The target is the glycosyl transferase-like domain-containing spore protein YkvP/CgeB from Bacillota.

Target sequence: MKILFTNPAPIIKYGMQPGFEKHGWQTDRLEVPEQTADGLRRKIDAFKPDYLFTDSGVAHQDIIFPILEQTAIPHIYWAIEDPVANAVMAMTWAARSVLSLTPCVEMLDNYKRNGHRAICIPFAIDPDYYYRYPVEPELAMLDAVHIGNNYNVFPERVAAYRYIIQPFIDRSANLAVYGMDWRNPSHAYTLPDRVNKGYLAHECTGPLYSSAKIVLGLHSIVDSATMQSMRTFEVLGCGGFLLTQRTKAISSMFEDHKHLVASSSYRETVELMKYYLPRDEARARIAEQGMKHVHKYHTYERRVAEILQALP

Starting minibinder: MITLEQVKKVMKKHGEDSPESKKLLKYYEDKNGKLTPEDLVKYYKENPESQKLIMYMFEEIFKNQ

All structures and outcomes here are computed predictions, not measurements.

The first trial changes binder Y to M at position 44, in helix 3, and the design ranks lower than the start. Both side chains rest against target V88, so the aromatic ring may simply cover it better. Binder Q51 also trades its hydrogen bond to target Q61 for one to T92. The start remains the running best.

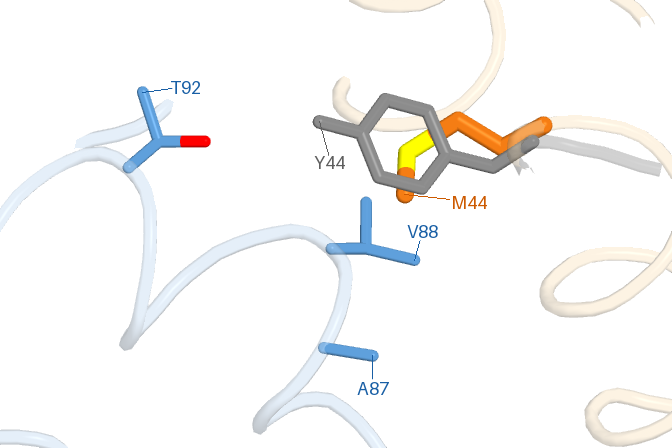
Y to M at position 44, with the old side chain gray, the new one orange, and target A87, V88 and T92 blue. Only one of the repeated predictions is pictured each time, with dashes for its possible hydrogen bonds; the text follows the consensus of the predictions, so the two can differ.

Trial 2 makes two mutations in helix 3, P to D at position 37 and V to E at position 41. The rank is about the same, and neither is kept. Binder D37 still touches target V84 but loses V153. E41 hydrogen bonds to the backbone of target N86, A87 and V88, where valine only grazed the surface. Gains and losses may cancel.

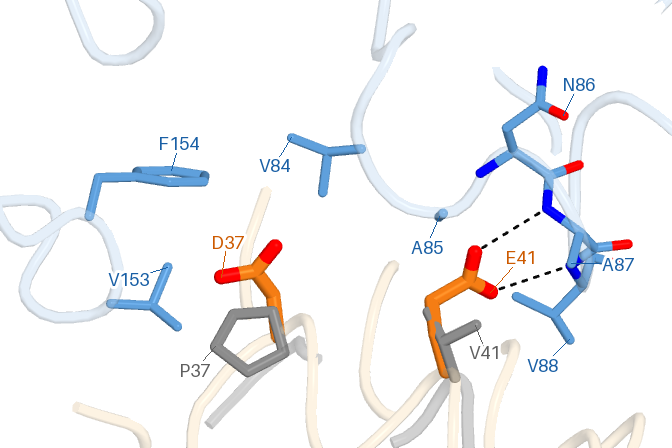
P to D at position 37 and V to E at position 41, beside target V84 through V88 and V153.

Trial 3 combines Q to K at position 51, K to R at position 52 and N to E at position 64. By the model, this design is more likely to bind, and it becomes the running best. In helix 4, K51 gives up the hydrogen bond to target Q61, while R52 preserves the salt bridge to target D62. In the binder's tail, E64 hydrogen bonds to target Y151, and the backbones of K63 and E64 bond to target N149. A better anchored tail is a plausible cause, though no mutation is tested alone.

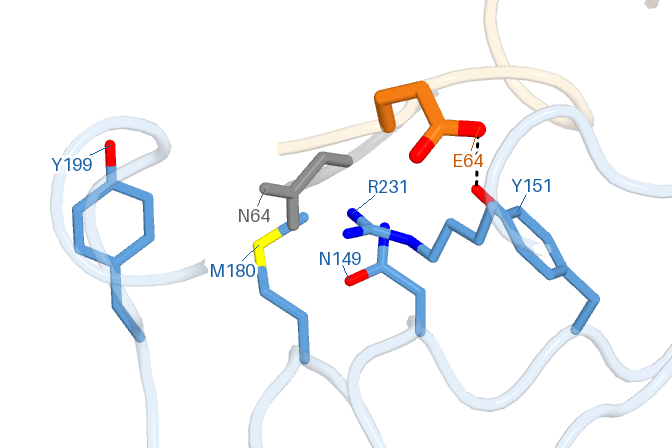
N to E at position 64, near target N149, Y151 and M180.

Trial 4 brings M to A at position 55, F to Y at position 58 and Q to R at position 65, and ranks far lower. Beforehand, binder M55 and F58 cover a largely nonpolar patch including target V58, V84 and V88, and Q65 lies against target Y199. The variant cannot be placed on the target with confidence, so there are no new contacts to interpret. Lost hydrophobic packing is one possible cause.

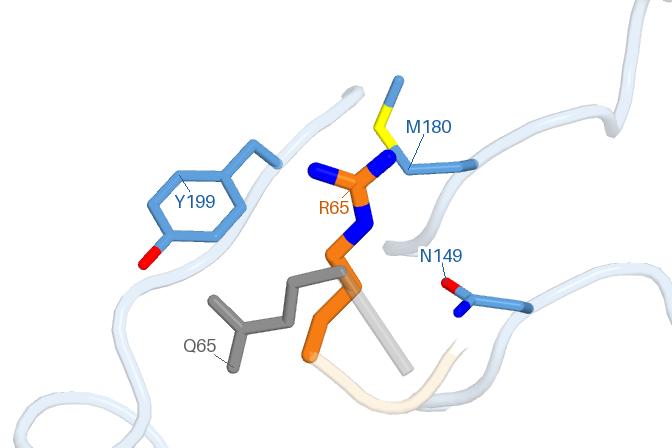
Q to R at position 65, with target N149, M180 and Y199.

In trial 5, E to I at position 64 leaves the rank essentially unchanged. The isoleucine gives up the hydrogen bonds to target N149 and Y151 and meets S56 and E81 instead. Binder K63 loses its backbone hydrogen bonds but gains a salt bridge to target D181. The tail seems to exchange one arrangement for a comparable one, and E64 stays.

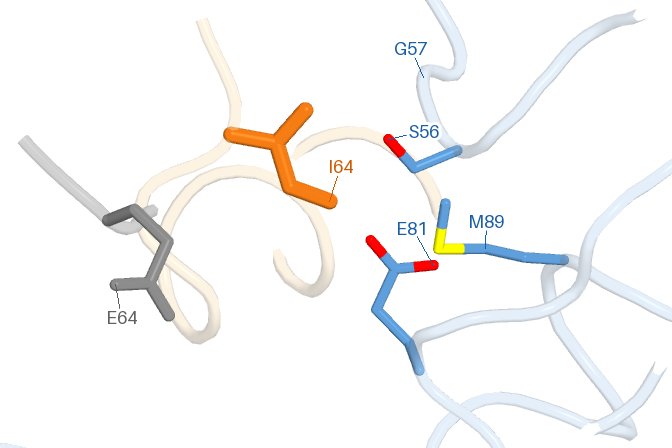
E to I at position 64, with the old binder overlaid on the new pose near target S56 and E81.

Trial 6 changes F to Y at position 62, at the end of helix 4. The model rates this design far less likely to bind. Either ring touches target E81, V84 and F154, so the contacts do not explain the drop. The added hydroxyl may be crowded, or buried without a good partner.

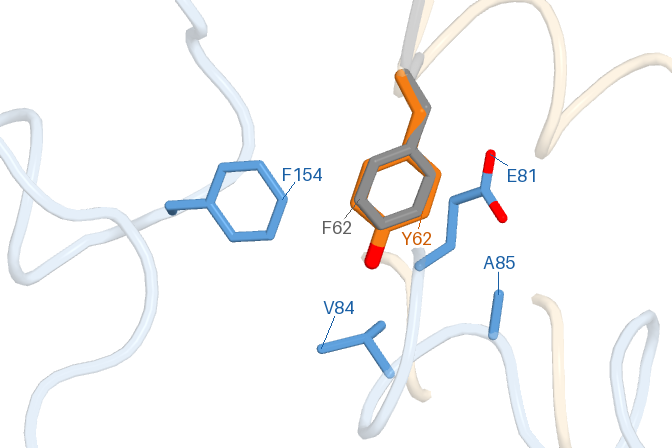
F to Y at position 62, among target E81, V84 and F154.

With Y to K at position 44 and I to L at position 54, trial 7 ranks lower. Binder K44 still reaches target V88, and position 54, in helix 4, only brushes it before and after. As in the first trial, losing the tyrosine ring may be the cost, but the leucine could contribute.

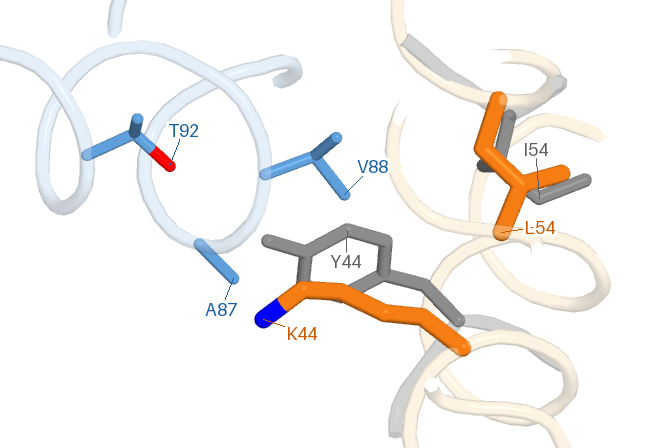
Y to K at position 44 and I to L at position 54, around target V88.

Trial 8 pairs F to M at position 62 with Q to F at position 65. It ranks higher, and both mutations join the running best. Binder M62 keeps the contacts with target E81, V84 and F154. Where Q65 lay against just Y199, F65 nestles among target I147, N149, Y178, G179, Y199 and L200. A nonpolar ring suits these aliphatic and aromatic neighbours and probably helps, although its effect is not separated from the methionine's.

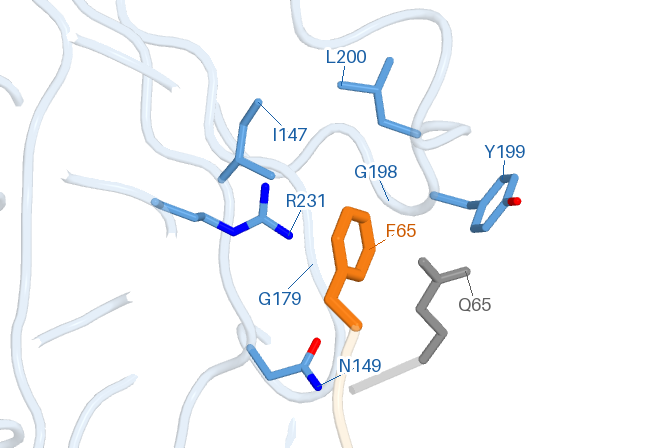
Q to F at position 65, with target I147, N149, G179, Y199 and L200.

Trial 9, M to Q at position 55, ranks higher and is carried forward. Methionine touched target V58, V88, M89 and T92. Glutamine keeps the contact with V58 and hydrogen bonds to the backbone of V88. Satisfying a backbone group beside this nonpolar patch appears to be worth more than the packing given up.

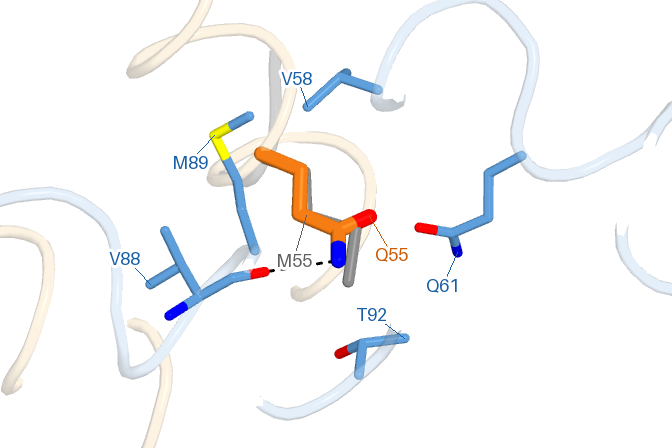
M to Q at position 55, near target V58, V88, M89 and T92.

In trial 10, E to W at position 59, in helix 4, sends the design far down the ranking. The glutamate lay against target V58, whereas the tryptophan meets target V84, V153 and F154, and binder K63 loses touch with target M180. Binder F58, I61 and M62 already use the surface the tryptophan reaches, so the bulky ring may force a poorer fit.

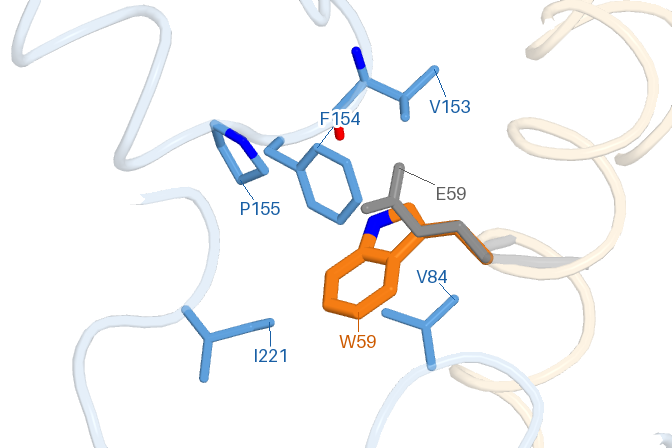
E to W at position 59, with the old binder overlaid on the new pose near target V84, V153 and F154.

Trial 11 changes M to L at position 1 and ranks about level, so M1 stays. Both residues hydrogen bond to target N152 through their backbone, which probably explains why this swap matters so little.

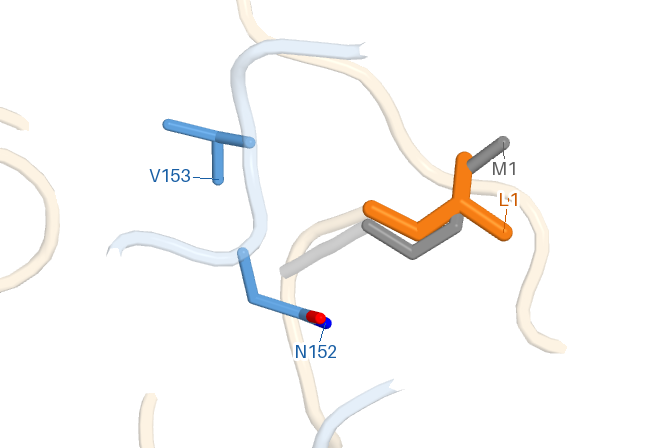
M to L at position 1, beside target N152 and V153.

K to L at position 63, in trial 12, makes the design less likely to bind, by the model. This tail residue keeps its backbone hydrogen bond to target Y151, but loses the one to N149 along with its contact with M180. The long, unbranched lysine may let the tail settle in a way leucine does not.

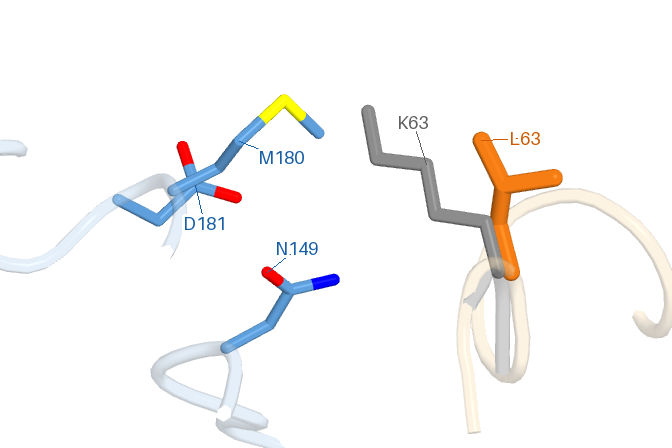
K to L at position 63, with target N149, M180 and D181.

Trial 13 introduces F to H at position 58, E to Q at position 64 and F to M at position 65. The result ranks far lower. Binder H58 touches the same target V84, A85 and V88, but puts a more polar ring on them. M65 gains target G148 while losing N149, Y199 and L200, and position 64 makes only glancing contact either way. Losing the two phenylalanines is the likeliest cause, in unknown shares.

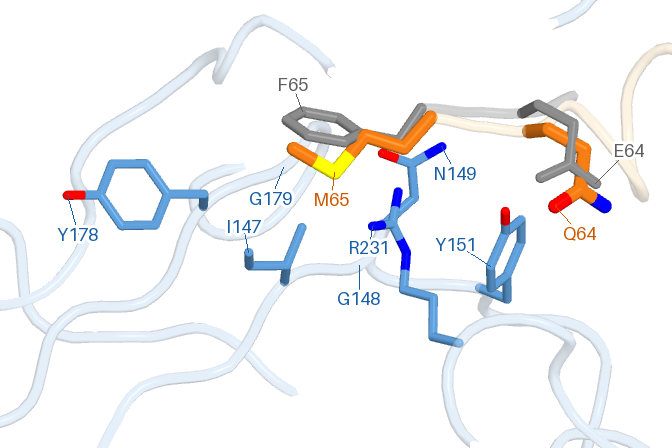
E to Q at position 64 and F to M at position 65, near target I147, N149, Y151 and Y178.

Trial 14 combines M to Q at position 1, Q to L at position 55 and F to V at position 58, and falls far below the running best. Position 1 keeps its backbone bonds to target N152. Binder L55 touches target V58 and V88 but cannot make glutamine's hydrogen bond. The short valine at binder position 58 reaches only target V88, losing V84 and A85. Either loss could matter.

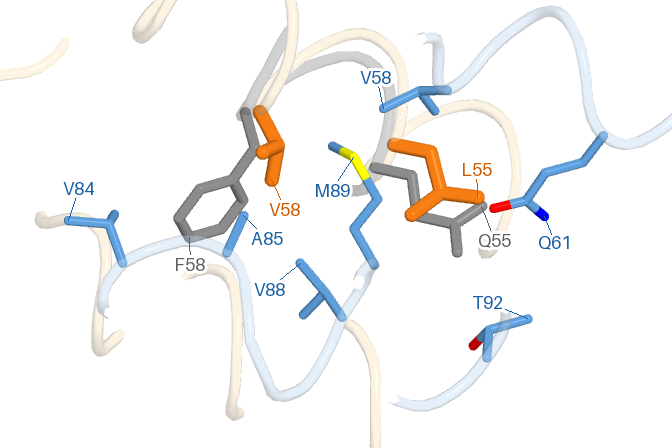
Q to L at position 55 and F to V at position 58, facing target V58, V84, A85 and V88.

Trial 15 makes T to A at position 3, F to I at position 58 and E to K at position 59, and ranks lower. In the binder's opening loop, A3 nearly loses contact with target S186. I58 holds target A85 and V88 but not V84, while K59 still lies against target V58 with its charge reversed. Poorer coverage at position 58 fits the earlier results, but the other mutations may share the blame.

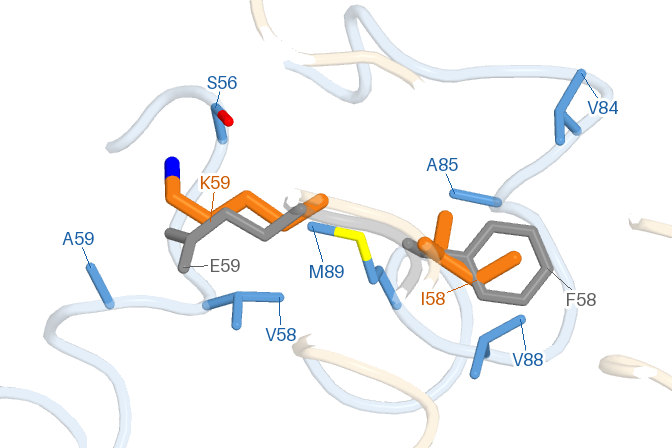
F to I at position 58 and E to K at position 59, with target V58, V84, A85 and V88.

The overall best is the design from trial 9, which carries K51, R52, Q55, M62, E64 and F65. It ranks far higher than the start, and its interface is predicted with confidence.

Final sequence: MITLEQVKKVMKKHGEDSPESKKLLKYYEDKNGKLTPEDLVKYYKENPESKRLIQYMFEEIMKEF

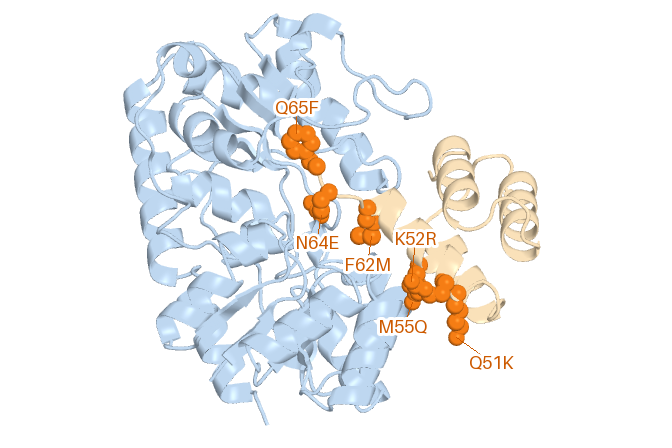
The final complex, with the target pale blue, the binder pale orange and the side chains that differ from the start as orange spheres.

The predictions favor a binder that engages this target mainly through helix 4 and the tail after it. They favor nonpolar side chains at three sites: F58 over target V84, A85 and V88, M62 against target E81, V84 and F154, and F65 among target I147, Y178, Y199 and L200. Phenylalanine also fits at 62, and binder Y44 adds a ring against target V88. Around these, the preferred contacts are polar: a positive residue at 52 for target D62, glutamine at 55 for the backbone of target V88, and lysine at 63 with its backbone bonded to target N149 and Y151. Positions 1 and 64 appear more tolerant.

On the same predictions, the things to avoid are tyrosine at 62, tryptophan at 59, leucine at 63 and loss of the ring at 44. Replacing F58 or F65 also looks risky, although those mutations appear only in combination with others.